# Side-chain substitutions in a minibinder against an anti-sigma factor antagonist

The target is an anti-sigma factor antagonist from a Rhodospirillales bacterium, possibly one domain of the full protein.

Target sequence: MDLPSETTGDIVIISPAGRIDHNSAEVFTDAIVSHVDNCAESNQKAIIDMSGVTYMSSVGLRALMIAAKRSKELDVQIVVAGMQPEMKEIFEISRFHLIFDTYASVFDATTELSQ

The binder is a 92-residue miniprotein.

Starting binder sequence: MSRKEEFIRVLREAAEQFGDTNPEIREILEEIIREVEEGKLTEEKADDYFKRMFQAIMKSGGDLDSLESAVDQLVFIAKEFRAFLKEEEEED

Predicted starting complex, target first:
Amino acid sequence: MDLPSETTGDIVIISPAGRIDHNSAEVFTDAIVSHVDNCAESNQKAIIDMSGVTYMSSVGLRALMIAAKRSKELDVQIVVAGMQPEMKEIFEISRFHLIFDTYASVFDATTELSQ
Amino acid sequence: MSRKEEFIRVLREAAEQFGDTNPEIREILEEIIREVEEGKLTEEKADDYFKRMFQAIMKSGGDLDSLESAVDQLVFIAKEFRAFLKEEEEED
């Protein structure tokens, strides 16, 4: 699984796509953690653009938590943006909205993180 | 077994599993059990409890397998919590 990313200033936008389930969760976890490590080395902030993600299983939620824990260890700011309605519901049910700052769009997240 | 009793059983099993490895989470789960037994649990309190438990996981040491297990347990508890609170609303 490719995790495309773009860098704008000190912000890295990570754009997973499709389904994140047991088949793809390990690759997803490794890629997200690698991006967090790189952000720490470069003093960058991260946005996870979820607009292309159509489904995430509990294993995918674990990957996000692993990334959150790593980001806290390295003092990297990481936020979530652009969730589709089904993903918003998954976050609410699991209470993951309590872990991540979330934004309706990448644009909103970029604006907030640029301040 | 009532929905309340089932939920308490789930919370107790989780508290035992967290006991030695994450005593802060065990204490929080025991507080939740007391609130459920007394009929005082609200959605607002649930958010506070989960925020505290997630923060405890973020601070914990341990290996990746322990972290993954803790996250799976909290996600499972969150789903059971939502189901319990929804059933309480329907009984009113």

The site on the target is mostly helical. One stretch presents Leu61, Met65, Ile66 and Ala68 among the basic residues Arg62, Lys69 and Lys72. Another contributes Glu89, Ile90, Ile93, Ser94, Phe96, Leu98 and Ile99, along with Arg95 in a loop. The binder meets this surface with its third and fourth helices and the loop between them.

Every structure and binding change described here is a computational prediction, unconfirmed by measurement. Each mutant is made from, and compared with, the best design so far, called the parent.

## 1. Asp47Phe

If the binder is given Asp47Phe, it will likely bind the target far worse. In the parent, Asp47 on helix 3 forms a salt bridge with target Arg95 and rests against target Leu98. The mutant yields no reliable model of the complex, so its contacts are unknown. Phenylalanine might suit a leucine neighbor, but it removes the negative charge and adds bulk, either of which could be costly. Asp47 stays.

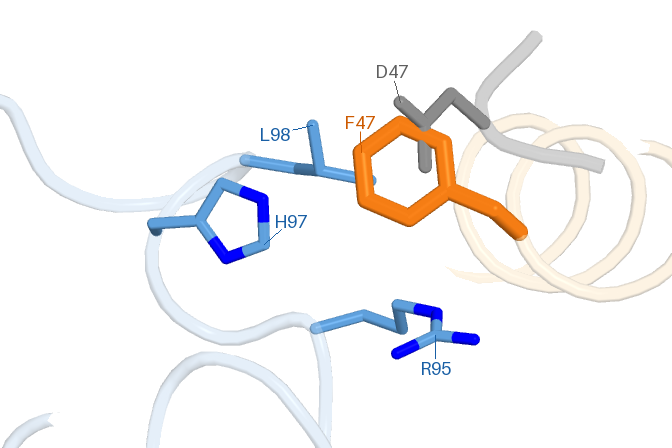
Asp47Phe near target Arg95, His97 and Leu98, with the old side chain in gray, the new one in orange and target residues in blue. Only one of the repeated predictions is pictured each time, with dashes for its possible hydrogen bonds; the text counts only contacts that most of the models share.

## 2. Lys59Asp

For Lys59Asp, the predicted call is no real difference. Binder Lys59, at the end of helix 3, only grazes target Lys69. Aspartate instead forms a salt bridge with target Lys72, and binder Lys51 gains contact with target Leu98. The new pairing looks attractive, but salt bridges at an interface's edge compete with water and often yield little. The substitution is not kept.

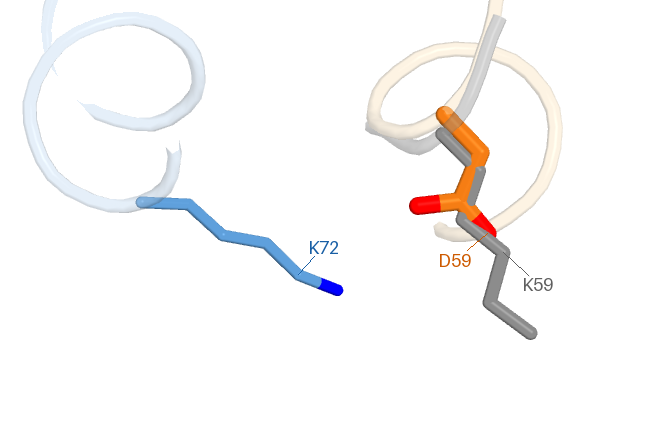
Lys59Asp shown with target Lys72.

## 3. Leu67Phe

Leu67Phe likely favors complex formation. On binder helix 4, Leu67 lies against target Ile66 and Lys69. Phenylalanine keeps both and also reaches target Met65, while binder Glu68 picks up target Ile66. The broad ring plausibly covers more of this nonpolar patch, which can include the hydrocarbon stem of the lysine. This mutant becomes the parent.

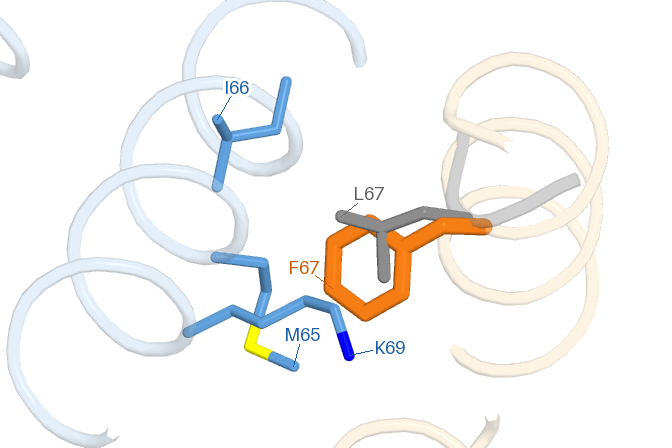
Leu67Phe beside target Met65, Ile66 and Lys69.

## 4. Glu80Ala

With Glu80Ala in place, predicted binding is about the same as for the parent. Although binder position 80 belongs to helix 4, neither glutamate nor alanine makes a lasting contact with the target. Trimming the side chain therefore seems to cost the interface nothing and offer it nothing. Glu80 is retained.

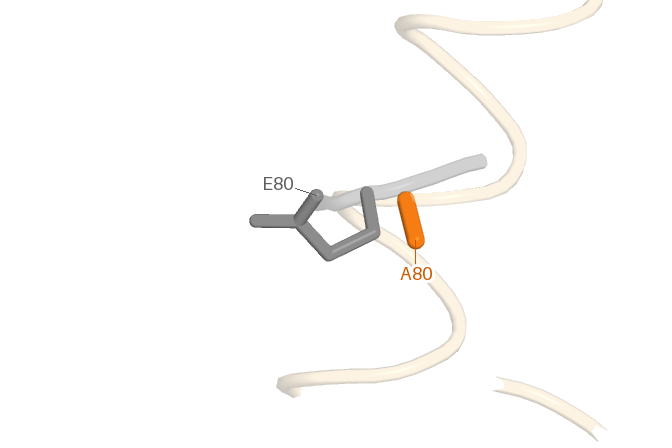
Glu80Ala, with no target residue near enough to draw.

## 5. Phe67Ile

Once Phe67Ile is introduced, the modelled interaction weakens. The parent's ring touches target Met65, Ile66 and Lys69, whereas isoleucine keeps only Lys69. Binder Glu68 loses target Ile66, binder Val75 shifts from target Phe96 to Ser94, and binder Met58 gains target Lys72.

Leucine, isoleucine and phenylalanine are all hydrophobic, so the preference here probably reflects reach and shape. Phe67 stays.

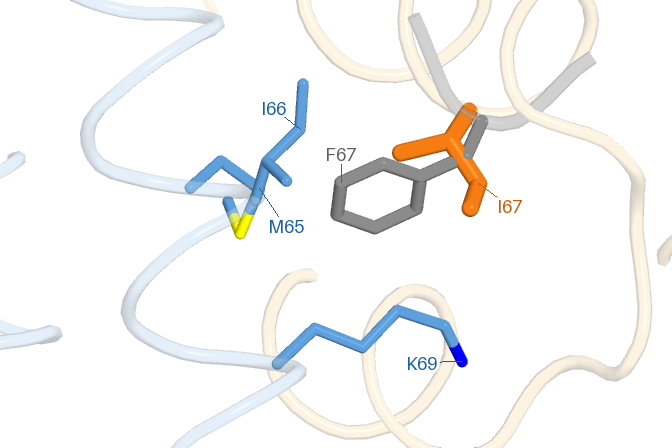
Phe67Ile against target Met65, Ile66 and Lys69.

## 6. Phe50Ile

Given Phe50Ile, the binder will likely bind the target much worse. Phe50 on helix 3 lies against target Arg95, and with isoleucine the complex cannot be modelled with confidence. An aromatic face can support an arginine's stem or attract its charged head through a cation–π interaction. A shorter, branched side chain may be a poor replacement for that face. The parent is unchanged.

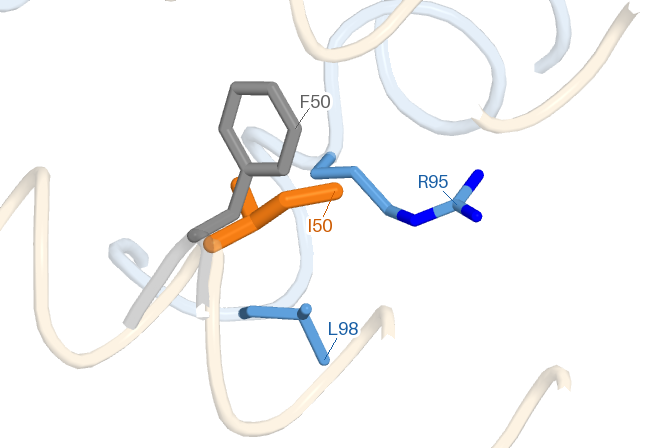
Phe50Ile near target Arg95 and Leu98.

## 7. Met58Tyr

The computed verdict on Met58Tyr is far worse binding. Met58, late in binder helix 3, nestles against target Met65, Ala68 and Lys69, and its backbone hydrogen-bonds to that lysine. No dependable bound arrangement emerges for tyrosine. Methionine can bend to fit its surroundings, while a wide, rigid ring may not fit this space. The substitution is dropped.

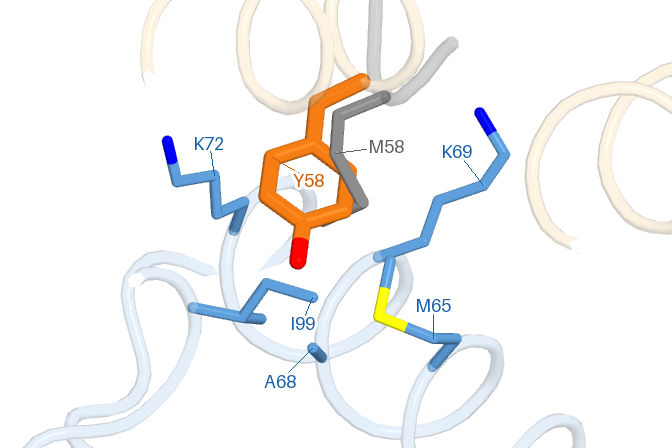
Met58Tyr among target Met65, Ala68, Lys69, Lys72 and Ile99.

## 8. Met58Arg

Met58Arg likely disfavors complex formation, and strongly. Again no trustworthy placement is found, so we can reason only from methionine's contacts with target Met65, Ala68 and Lys69. Arginine is flexible too, but it would bring a positive charge to a nonpolar patch bordered by lysines. Together with the tyrosine result, this suggests a need for a slender, nonpolar side chain. Met58 stays.

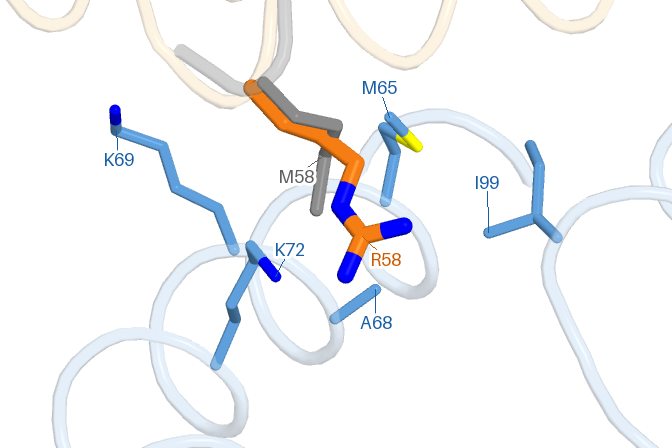
Met58Arg among target Met65, Ala68, Lys69, Lys72 and Ile99.

## 9. Glu43Val

With Glu43Val in place, binding is predicted to be weaker than for the parent. Glu43 on helix 3 joins binder Asp47 in forming salt bridges with target Arg95, whereas valine has no stable target contact. The arginine also exchanges binder Phe54 for Phe81 as a neighbor. The lost charge pair is the simplest explanation, and Asp47 apparently cannot make up for it. Glu43 is kept.

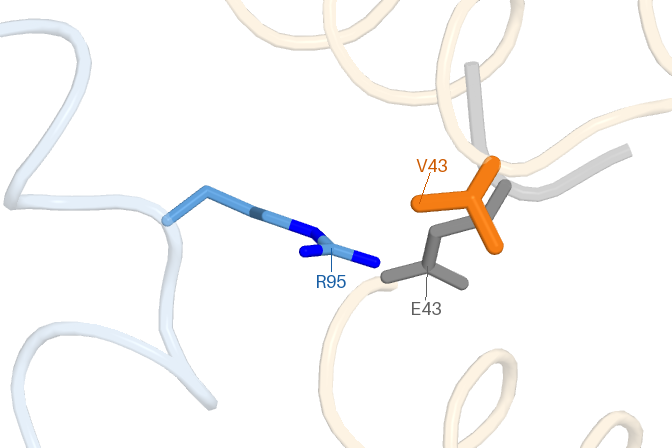
Glu43Val shown with target Arg95.

## 10. Ser60Asn

Once Ser60Asn is introduced, the computed interaction persists essentially unaltered. Binder position 60 lies in the loop between helices 3 and 4, and both residues make a backbone hydrogen bond to target Lys69. Since that bond uses the binder's main chain, exchanging small polar side chains can leave it intact. The parent keeps Ser60.

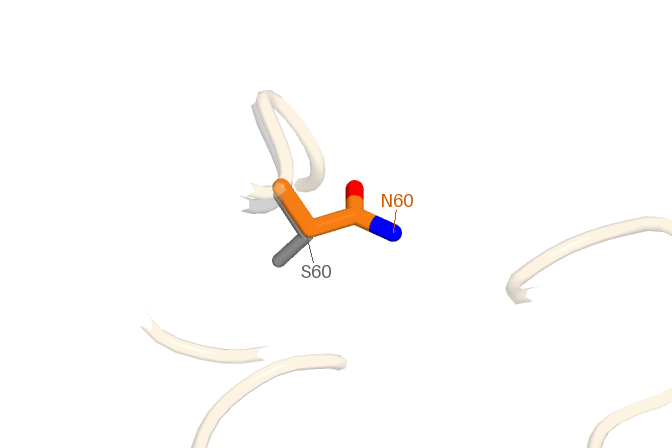
Ser60Asn, with no target residue within drawing range.

## 11. Ala78Trp

If the binder is given Ala78Trp, it will likely bind the target far worse. Ala78 on helix 4 sits against target Ser94, and the tryptophan mutant gives no credible complex. When a side chain as short as a methyl group already touches the target, the backbones are close. There is probably no room for an indole ring. Ala78 stays.

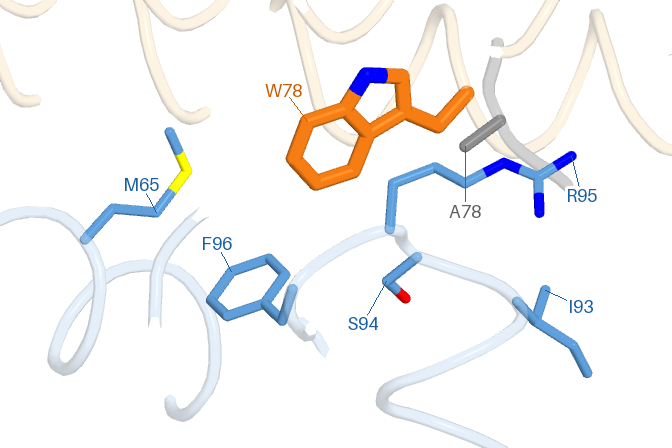
Ala78Trp near target Met65, Ile93, Ser94, Arg95 and Phe96.

## 12. Asp47Arg

For Asp47Arg, the prediction is much worse binding. Aspartate pairs with target Arg95 and touches target Leu98, but with arginine the binder's position on the target becomes uncertain. The substitution would put a long cation beside another cation, plausibly replacing attraction with repulsion and crowding. It is not carried forward.

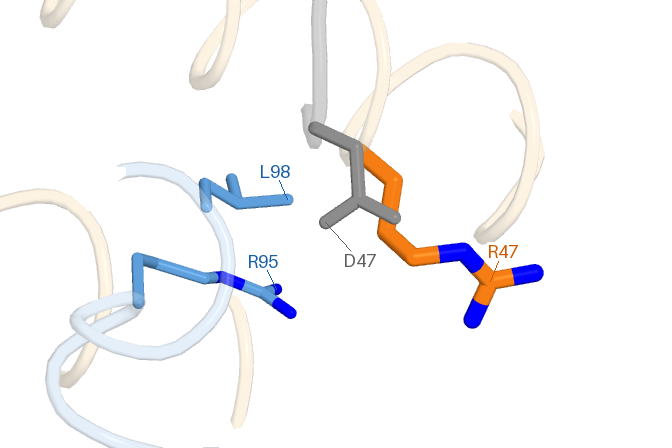
Asp47Arg beside target Arg95 and Leu98.

## 13. Asp47Thr

Asp47Thr likely disfavors complex formation. Threonine preserves the contact with target Leu98 and replaces the salt bridge to target Arg95 with a hydrogen bond. Binder Phe81 also comes to touch that arginine.

The loss is milder than with phenylalanine or arginine. The series suggests that a small polar residue can fill the space, but that negative charge is needed for the full benefit. Asp47 remains.

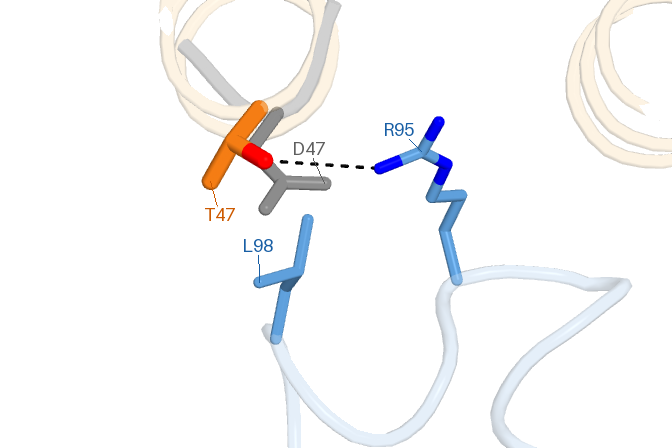
Asp47Thr beside target Arg95 and Leu98.

## 14. Lys79Phe

With Lys79Phe in place, modelled binding is stronger than for the parent. Both side chains contact target Ile93 from binder helix 4, but a ring offers isoleucine a broader nonpolar surface than lysine does.

The surroundings shift as well. Binder Arg82 gains a salt bridge with target Glu89, Phe81 replaces Phe54 against target Arg95, and binder Glu68 loses its salt bridge with target Arg62. Better packing and the new charge pair may both contribute. The Phe81 contact alone is a weak explanation, since it also appears with Glu43Val and Asp47Thr. This mutant becomes the parent.

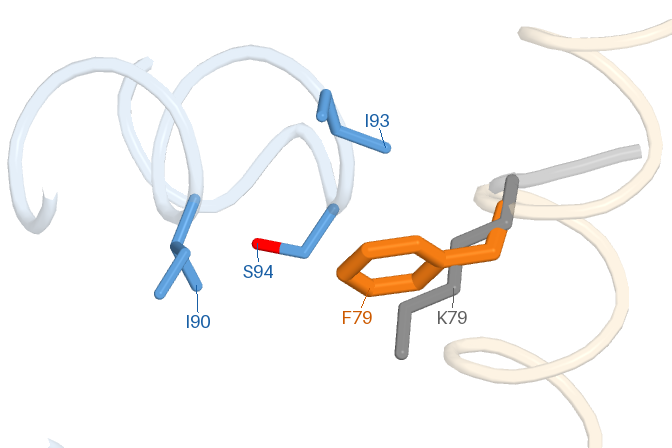
Lys79Phe near target Ile90, Ile93 and Ser94.

## 15. Val75Ile

Once Val75Ile is introduced, the predicted interaction holds about steady. Val75 on binder helix 4 touches target Phe96, and isoleucine keeps that contact while reaching target Leu61. The extra carbon seems to be accommodated, but an added contact need not mean an appreciable gain. The parent keeps valine.

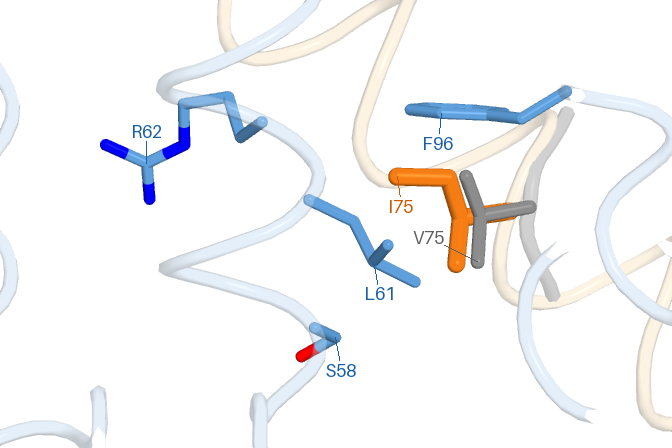
Val75Ile among target Ser58, Leu61, Arg62 and Phe96.

## 16. Val75Glu

Given Val75Glu, the binder will likely bind the target far worse. Glutamate leaves target Phe96 and touches target Ser58 instead. Binder Arg82 loses its salt bridge with target Glu89, and Phe81 loses target Arg95. Binder Phe54 returns to that arginine and Glu68 pairs again with target Arg62, evidently without compensating.

Because valine and isoleucine are both tolerated, the probable cause is a charge placed on a hydrophobic patch, where shedding water is expensive. Val75 stays.

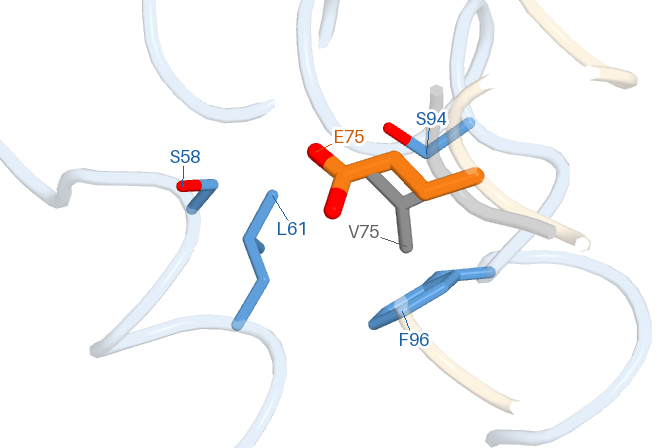
Val75Glu among target Ser58, Leu61, Ser94 and Phe96.

## 17. Phe79Gln

The computed call on Phe79Gln is worse binding. Glutamine still touches target Ile93, but the salt bridge between binder Arg82 and target Glu89 disappears. Lysine, glutamine and phenylalanine all reach the isoleucine, yet only phenylalanine comes with that bridge. The ring may both bury the isoleucine better and help position this end of helix 4. Phe79 is retained.

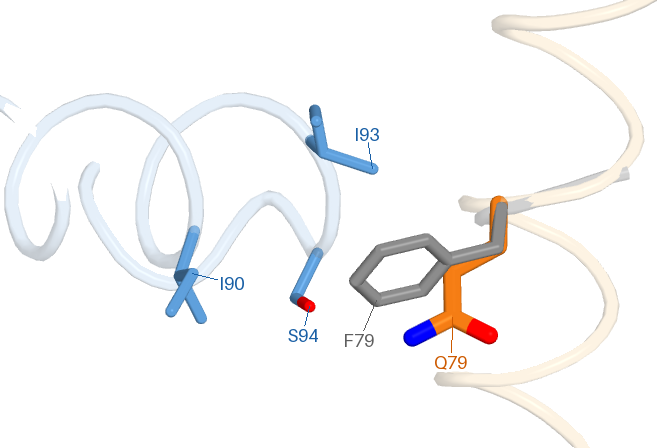
Phe79Gln near target Ile90, Ile93 and Ser94.

## 18. Phe50Ser

Phe50Ser likely disfavors complex formation by a wide margin. Serine still touches target Arg95, as the ring does, but binder Phe81 loses that arginine and binder Arg82 loses target Glu89. These contacts alone hardly explain so large a drop. Since isoleucine also fares badly, the ring's size or aromatic character probably matters, perhaps for the binder's own packing too. Phe50 stays.

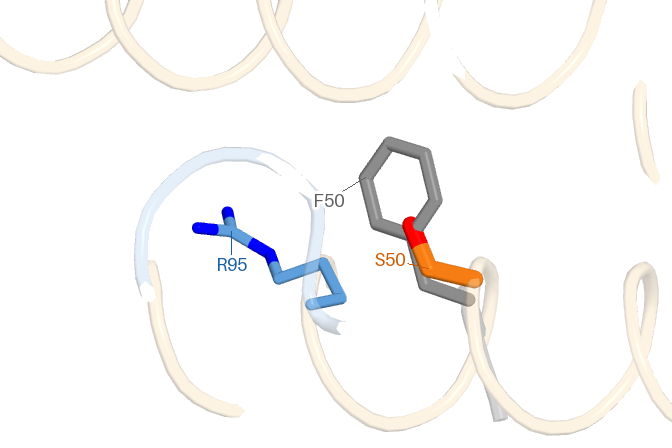
Phe50Ser shown with target Arg95.

## The resulting design

The best design overall is Leu67Phe + Lys79Phe. It is predicted to bind far better than the starting binder, and its interface is modelled with confidence.

Final binder sequence: MSRKEEFIRVLREAAEQFGDTNPEIREILEEIIREVEEGKLTEEKADDYFKRMFQAIMKSGGDLDSFESAVDQLVFIAFEFRAFLKEEEEED

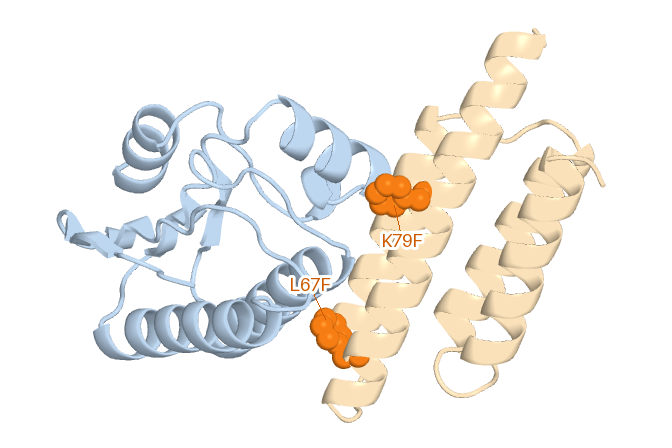
The whole final complex, with the target in pale blue, the binder in pale orange and the side chains changed from the start as orange spheres.

## What this target wants from a binder

The predictions favor surrounding target Arg95 with acidic and aromatic side chains: Glu43 and Asp47 supply the charge, and Phe50 supplies the ring. Neutralizing either acid is unfavorable, and a large or positive residue at binder position 47 is especially so.

On the nonpolar patches, they favor shapes matched to the available space. Binder Phe67 spans target Met65, Ile66 and Lys69, while Phe79 covers target Ile93. Binder position 58 prefers flexible methionine, position 75 takes valine or isoleucine against target Phe96, and position 78 appears to need a small side chain next to target Ser94.

Binder Phe54, Leu64, Glu68, Val71 and Phe81 add packing, and Asp72 and Arg82 form salt bridges with target Arg62 and Glu89, respectively. These positions are never substituted here, so their preferences remain unknown.

The predictions argue against bulky rings at binder positions 58 and 78, arginine at 58, glutamate at 75, and replacing the rings at 50, 67 or 79 with smaller side chains. The changes tried at binder positions 59, 60 and 80 make little predicted difference, even when one adds a salt bridge.